The binder in this walk-through covers a stretch of beta sheet and its adjoining loops on a nuclear transport factor 2 family protein from Streptomyces canus. Aromatic and small side chains occupy the strands, with charged residues around them. All structures and binding outcomes here come from prediction, and none has been measured.

Target sequence: MTAIQRTPTDTVRSLFAAIDDGNFVSEIDTLVAEDVYFHFGSTEPQSTKAALVGTMEALGGSIDGIRHDISALWEPEPGTVVVTCDVHYRRNDGRELTLPCCNVFRVRDGLVHDYRIYMDINPALAP

The starting binder is a helical miniprotein of 81 residues: GKPPKAYTLKQLFDKTVDVLEELAKEGYELLEEQEEVYEKVKEQIPGADEEDLRAIFEANLIIIRIAGPGYLRRYRRKRAQ

This is the structural model for those sequences.
């Protein structure tokens, strides 16, 4: 008995660390399933790792820095992880802001295969 | 400026689970009548920031859709241990 699979909560912590460190795209194959379901609030849901990368890259067009200040992270059902956090944004134009966020993840085999983000991102994206 | 919020998001999550389970016991269809259910939840958690409560409510509906409404009882029991 030698291999220990990453827990759902550890998988999610690793995902946020990769995002915050600017390593999301380079680490995505160790974090996210190929057929991931991705849904950002009221936007159209997406159905691939490539679509998720595209969304993250589009966000980065106006955001220089991001940090998730996790207030709580727990597994209310096996394989389901909920996160509440304050997300600190630094914009390309020098403005900074903090927005509340709730995320729901489904994790299986150490990989995220369902990633849902509930927040009003518009203040971070406003001209 | 503004006064501090009455609840953290986690506190709202836990309170919302409690209210949703009671509504389910009373016969409400949580996924089919979402706005009516939301208003009942809001009524039972006075002082909640509405944007926060809406986000938390929607997070719970997603979990219910994935795991079924029995999740509410299981989570409450786990939290009480």
């Amino acid at each position: 008995m030698t291999a220990i699979q990453r827990t759902p909560t550890d998988t999610v912590r690793s995902l946020f660390a990769a995002i915050d460190d600017g390593n999301f795209v380079s680490e995505i194959d160790t974090l996210v399933a190929e057929d991931v379901y991705f849904h950002f609030g009221s936007t159209e849901p997406q159905s691939t790792k490539a679509a998720l990368v595209g969304t993250m890259e589009a966000l980065g067009g106006s955001i220089d820095g991001i940090r998730h200040d996790i207030s709580a992270l727990w597994e209310p059902e096996p394989g389901t992880v909920v996160v509440t956090c304050d997300v600190h944004y630094r914009r390309n134009d020098g403005r900074e802001l903090t927005l509340p966020c709730c995320n729901v993840f489904r994790v299986r085999d150490g990989l995220v295969h369902d990633y849902r983000i509930y927040m009003d991102i518009n203040p971070a994206l406003a001209p | 400026g503004k006064p501090p919020k009455a609840y953290t998001l986690k506190q709202l999550f836990d309170k919302t689970v409690d209210v949703l389970e009671e509504l389910a016991k009373e016969g409400y269809e949580l996924l089919e009548e979402q706005e009516e259910v939301y208003e009942k939840v809001k009524e039972q958690i006075p002082g909640a920031d509405e944007e926060d409560l809406r986000a938390i409510f929607e997070a719970n509906l997603i979990i219910i859709r994935i795991a079924g409404p029995g999740y509410l009882r299981r989570y409450r029991r786990k939290r009480a241990q």

From the binder's first helix, Leu9, Lys10 and Phe13 meet the target's Thr84, Trp74 and Val82. Its third helix lies across the target's Thr80, Val104, Arg106, Arg116 and Tyr118, and its fourth meets the target loop from Glu75 to Glu77. Each design makes substitutions in the best binder so far, called the template, and is compared with it.

## Design 1: Q44R

With Q44R, computed binding goes up. Position 44 is in the binder's second helix, where neither the old glutamine nor the new arginine keeps a steady contact with the target. The substitution adds a positive charge, but the contacts do not explain the gain. Arg44 becomes part of the template.

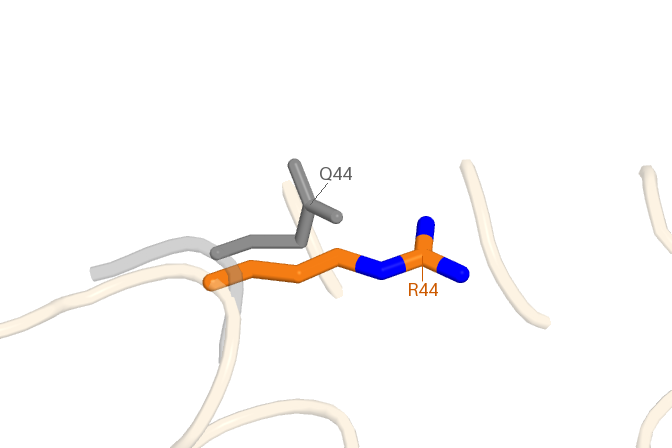
Q44R has no target residue near enough to draw; close-ups show the old side chain in gray, the new one in orange and target residues in blue. In every panel, a dashed line is a polar contact in that particular model; the discussion ignores those that don't recur across predictions.

## Design 2: A55V and Y75F

The design combining A55V and Y75F comes out behind in the prediction. In the third helix, Ala55 touches the target's Tyr118, and the larger valine also reaches Pro100, Cys101 and Cys102. The binder's Leu9 and Glu51 pick up contacts nearby.

In the fourth helix, Phe75 still rests against the target's Trp74, but loses the tyrosine's hydrogen bond to it and the contact with Pro76. The binder's Lys78 also gives up its hydrogen bond to the backbone of the target's Glu75. These losses may outweigh the added packing, although the two substitutions cannot be judged separately. Neither is kept.

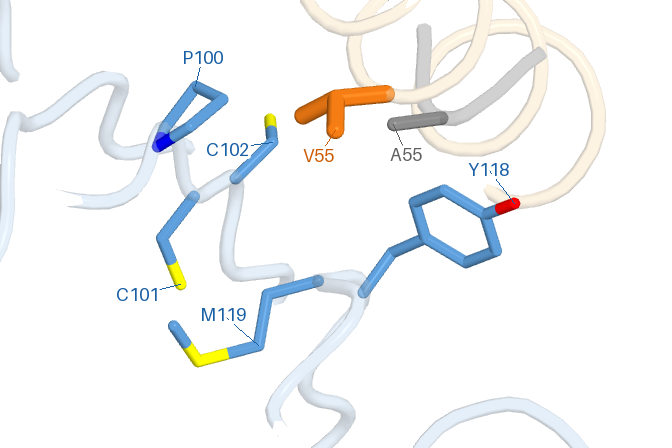
A55V is shown beside the target's Pro100, Cys101, Cys102, Tyr118 and Met119.

## Design 3: I66Y and Y71G

Predicted binding is reduced by I66Y together with Y71G. In the template, Ile66 of the third helix lies against the target's Arg106, and Tyr71 of the fourth against Glu77. The variant sits differently, with Tyr66 meeting the target's Tyr118, Met119 and Asp120, and Gly71 making no lasting contact. Glycine removes a packing surface and tends to loosen a helix, while tyrosine needs more room than isoleucine. Either could have moved the binder, and the template stays as it is.

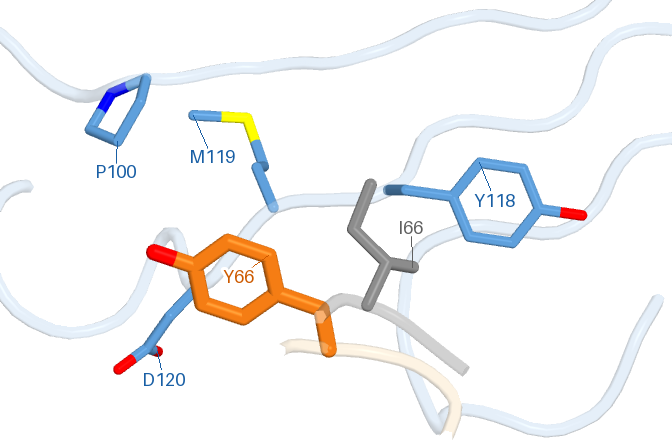
I66Y appears with the binders superimposed, near the target's Pro100, Tyr118, Met119 and Asp120.

## Design 4: F13K and A67G

When F13K is paired with A67G, computed binding goes down sharply. Phe13 normally sits against the target's Trp74 and Val82, and Ala67, in the third helix, touches Glu77. The variant cannot be placed with confidence, so it has no new contacts to read. A charged lysine is probably a poor partner for that nonpolar patch, but glycine may also weaken the third helix. Both are dropped.

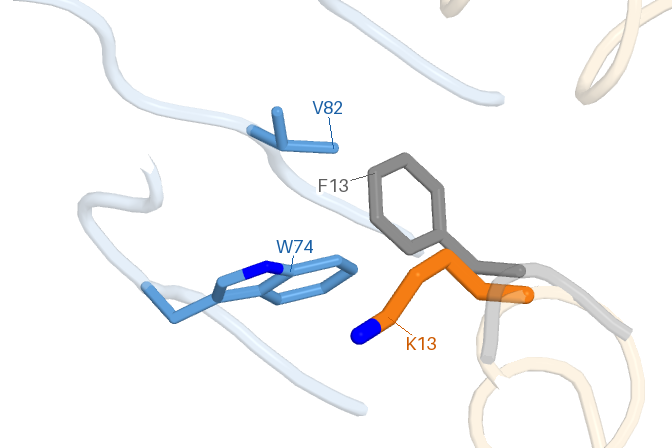
F13K is overlaid on the template beside the target's Trp74 and Val82.

## Design 5: I63M

I63M alone puts the design far behind in the prediction. Ile63, in the third helix, contacts the target's Thr80, and with methionine no reliable binding arrangement emerges. Both residues are hydrophobic, so shape is the likelier issue: isoleucine is compact and branched, whereas methionine is longer and more flexible. The template keeps Ile63.

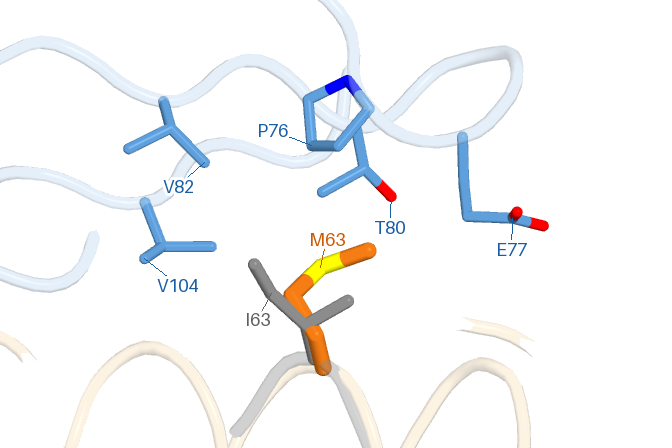
I63M is overlaid on the template among the target's Pro76, Glu77, Thr80, Val82 and Val104.

## Design 6: K10S

After K10S, predicted binding is greatly reduced. Lys10 of the first helix lies along the target's Ala72 and Trp74, while the serine variant has no well-defined position on the target. Lysine carries its charge at the end of a hydrocarbon chain that can cover an aromatic ring. Serine is presumably too short to do that job, and Lys10 stays.

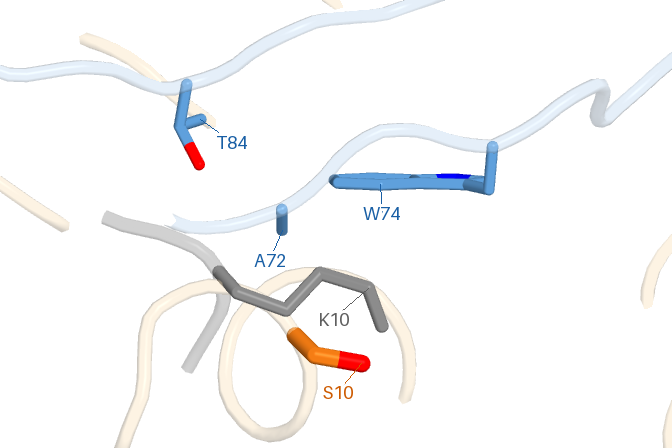
K10S is shown with the target's Ala72, Trp74 and Thr84.

## Design 7: F13Y and R74Q

F13Y with R74Q sends computed binding steeply down. In the template, Phe13 covers the target's Trp74 and Val82, and the binder's Arg74 forms a salt bridge from the fourth helix to the target's Glu77. How the variant would dock is uncertain. Tyrosine brings a hydroxyl to a nonpolar patch, and neutral glutamine cannot form a salt bridge, so either substitution could be responsible. Neither is carried forward.

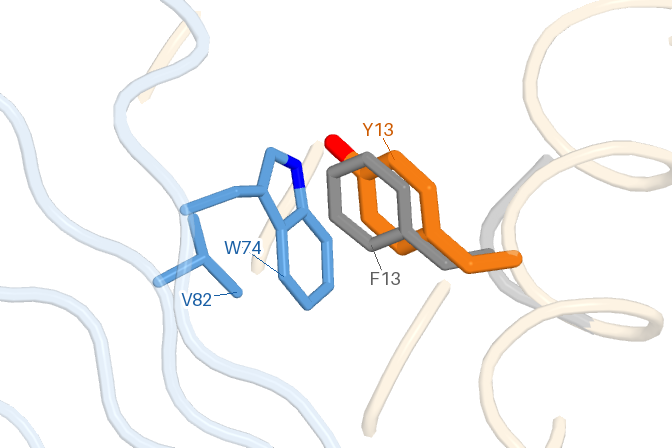
F13Y is overlaid on the template next to the target's Trp74 and Val82.

## Design 8: E58F

The E58F design comes out behind in the prediction. Glu58, in the third helix, rests on the target's Tyr118, and phenylalanine does the same without finding another partner. Two aromatic rings can pair well, but here the new ring may simply leave more hydrophobic surface exposed to water. The contacts offer no firm explanation, and Glu58 is retained.

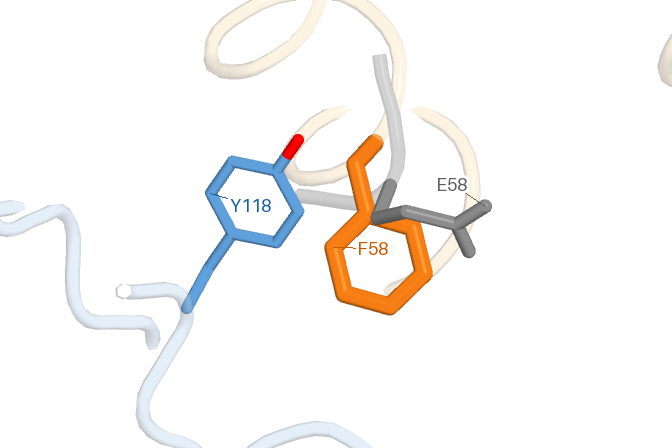
E58F is shown beside the target's Tyr118.

## Design 9: K5R and I66Q

Predicted binding is greatly improved when K5R and I66Q are made together. At position 5, in the loop before the first helix, lysine and arginine both only graze the target's Pro100. At position 66, glutamine takes over isoleucine's contact with the target's Arg106.

A polar amide may suit that charged neighbor better than a hydrocarbon, and arginine offers more hydrogen-bonding options than lysine. Still, unchanged partners do little to explain so large a gain, and neither substitution can take the credit alone. Both enter the template.

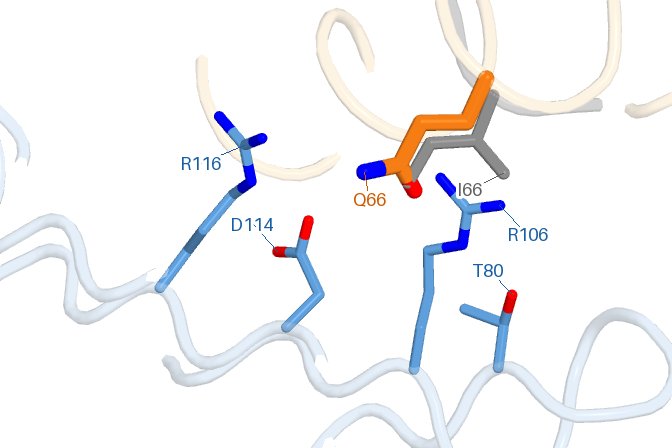
I66Q is shown among the target's Thr80, Arg106, Asp114 and Arg116.

## Design 10: E33M

Computed binding goes up with E33M. Position 33 lies in a binder loop, and neither glutamate nor methionine stays in touch with the target. Elsewhere, the binder's Leu9 gains the target's Cys85 and its Ala59 gains Cys102, while its Ile63 leaves Thr80. Any effect is probably indirect, perhaps a small change in how the helices settle or the removal of a negative charge. Met33 is carried forward.

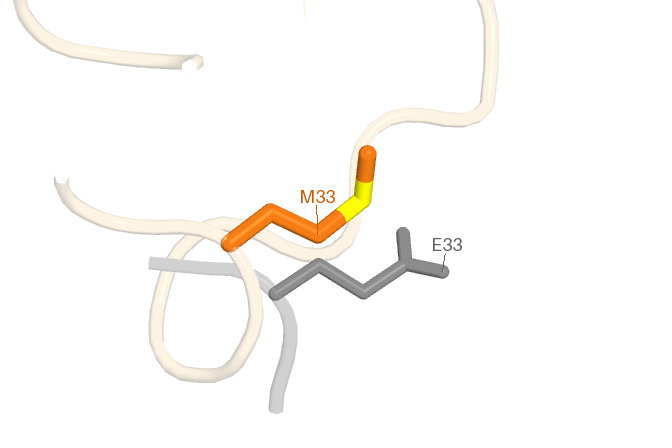
E33M is shown with no target residue close enough to draw.

## Design 11: F13L

F13L leaves the design far behind in the prediction. In the current template, Phe13 contacts the target's Trp74, Val82 and Cys102. With leucine the binder adopts another pose, and position 13 meets the target's Gly54 and Glu57 instead. This single substitution suggests that hydrophobicity is not enough. The site seems to favor a broad ring without a polar group, which also fits the paired lysine and tyrosine results. Phe13 remains.

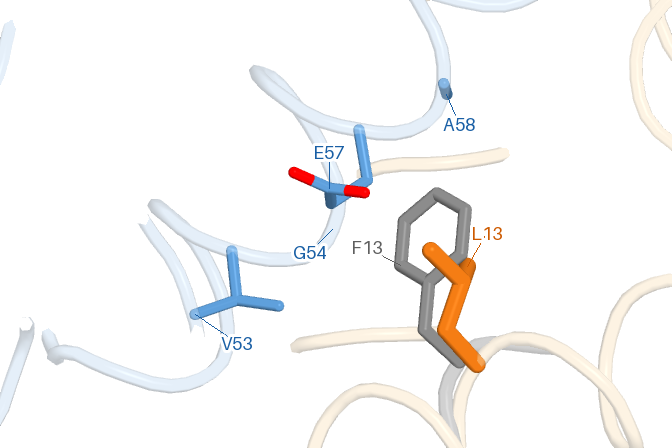
F13L appears with the binders superimposed, near the target's Val53, Gly54, Glu57 and Ala58.

## Design 12: L9E and R74K

With L9E and R74K, predicted binding is severely reduced. The template's Leu9 sits on the target's Thr84 and Cys85, and its Arg74 pairs with Glu77. The variant yields no trustworthy placement. Glutamate would put a negative charge on an uncharged packing site close to the target's Asp86. Lysine preserves the charge at position 74, but with less reach than arginine. Their effects cannot be separated, and both are discarded.

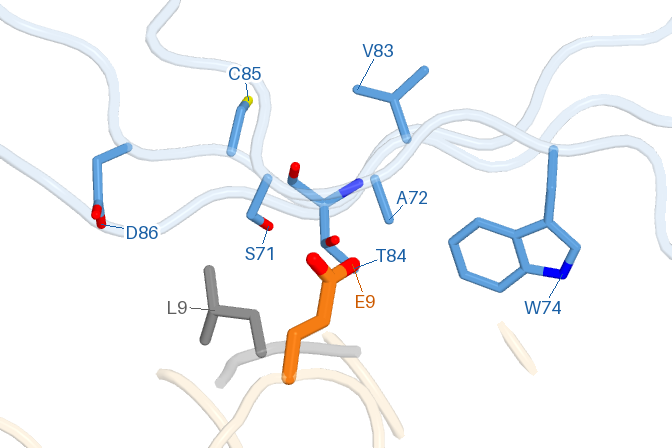
L9E is overlaid on the template near the target's Ser71, Trp74, Thr84, Cys85 and Asp86.

## Design 13: L9Y and R74W

Combining L9Y with R74W makes computed binding go down a long way. The leucine's contacts with the target's Thr84 and Cys85 disappear, as does the arginine's salt bridge to Glu77. In a different pose, Tyr9 meets the target's Lys49, Ala50 and Val53, and the binder's new tryptophan meets the target's Gly61, Ile63, Asp64 and Asn92. Added bulk, lost charge or both may disfavor the original site. The template is unaltered.

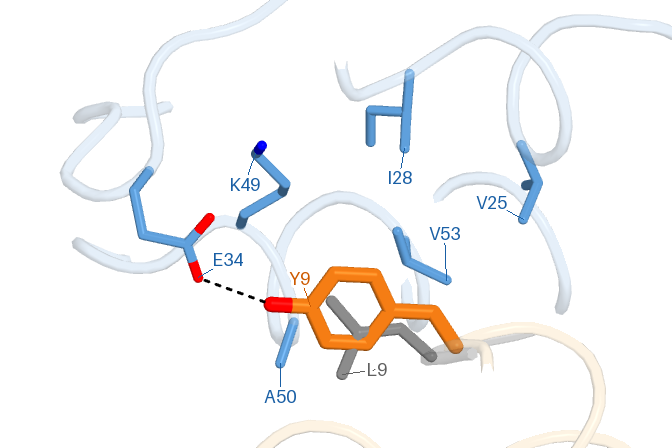
L9Y appears with the binders superimposed, near the target's Lys49, Ala50 and Val53.

## Design 14: A55W

Predicted binding is essentially unchanged by A55W. Tryptophan keeps alanine's contact with the target's Tyr118 and adds Gly41 and Met119, while the binder's Ile63 regains Thr80. In exchange, the binder's Leu9, Ala59 and Ile62 lose the target's Cys85, Cys102 and Tyr118, respectively. The large ring seems to fit by adjusting the surrounding packing, with gains and losses roughly canceling. The template keeps Ala55.

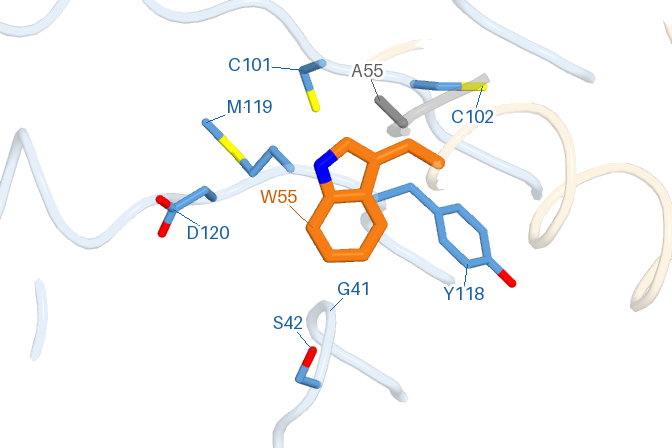
A55W is shown with the target's Gly41, Cys102, Tyr118 and Met119.

## Design 15: L9F

For L9F, computed binding goes down markedly. Leucine fits against the target's Thr84 and Cys85, whereas the phenylalanine variant finds no dependable pose. Position 9 remains hydrophobic and nothing else is changed, which suggests that a rigid ring is the wrong shape for this spot. Leu9 is retained.

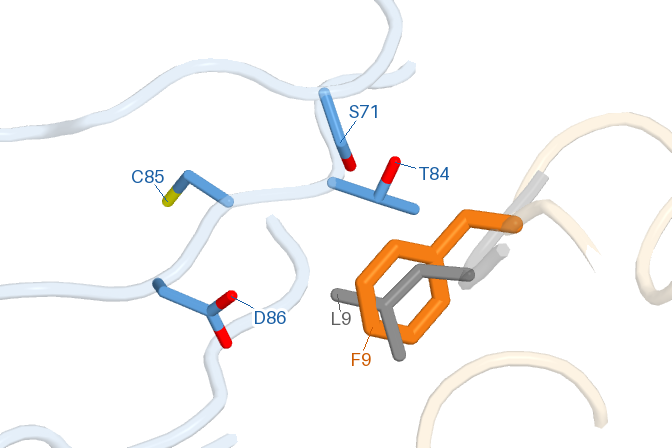
L9F is shown beside the target's Ser71, Thr84, Cys85 and Asp86.

## Design 16: L9I

The L9I design falls far behind in the prediction. The binder shifts, and position 9 trades the target's Thr84 and Cys85 for Ala50 and Val53. The binder's Lys10 leaves Ala72 and Trp74, and the template's salt bridge from Arg5 to the target's Asp86 is lost. Isoleucine matches leucine in size but branches closer to the backbone, so the site appears sensitive to exact shape. Leu9 stays.

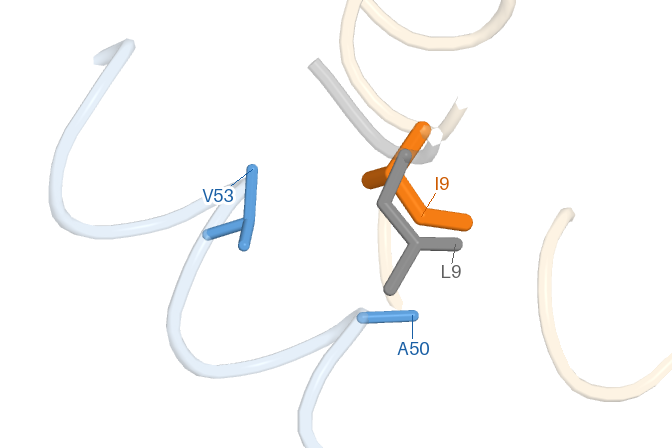
L9I appears with the binders superimposed, next to the target's Ala50 and Val53.

## The best design

Design 10 is the best overall, carrying K5R, E33M, Q44R and I66Q. It comes out far ahead of the starting binder in the prediction, and its interface is modelled with confidence.

Final sequence: GKPPRAYTLKQLFDKTVDVLEELAKEGYELLEMQEEVYEKVKERIPGADEEDLRAIFEANLIIIRQAGPGYLRRYRRKRAQ

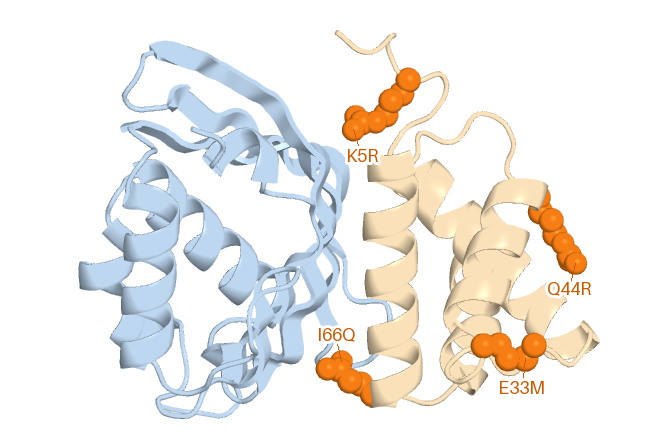
The final complex has the target in pale blue, the binder in pale orange and side chains that differ from the start as orange spheres.

## What this target wants

The predictions favor a closely fitted first helix: leucine at binder position 9 on the target's Thr84 and Cys85, lysine's long chain at 10 over Ala72 and Trp74, and phenylalanine at 13 against Trp74, Val82 and Cys102. The third helix covers the target's Cys102, Val104 and Tyr118 with Ala55, Ile56, Ala59, Ile62 and Ile63. Here the predictions prefer branched isoleucine to methionine at 63 and glutamate to phenylalanine at 58, and tryptophan at 55 brings no gain.

Around this packing, they favor polar partners: the binder's Arg5 with the target's Asp86, Gln66 beside Arg106, Arg74 with Glu77, and Tyr75 hydrogen bonded to Trp74. That evidence is less direct, since these positions change only in pairs. The binder's Arg44 and Met33 also improve predicted binding without steady contacts, while its Glu51 remains near the like-charged Asp120 of the target, an untested opportunity.

Above all, the predictions argue against shortening position 10 or reshaping positions 9, 13 and 63, where even a similar hydrophobic residue carries a large cost.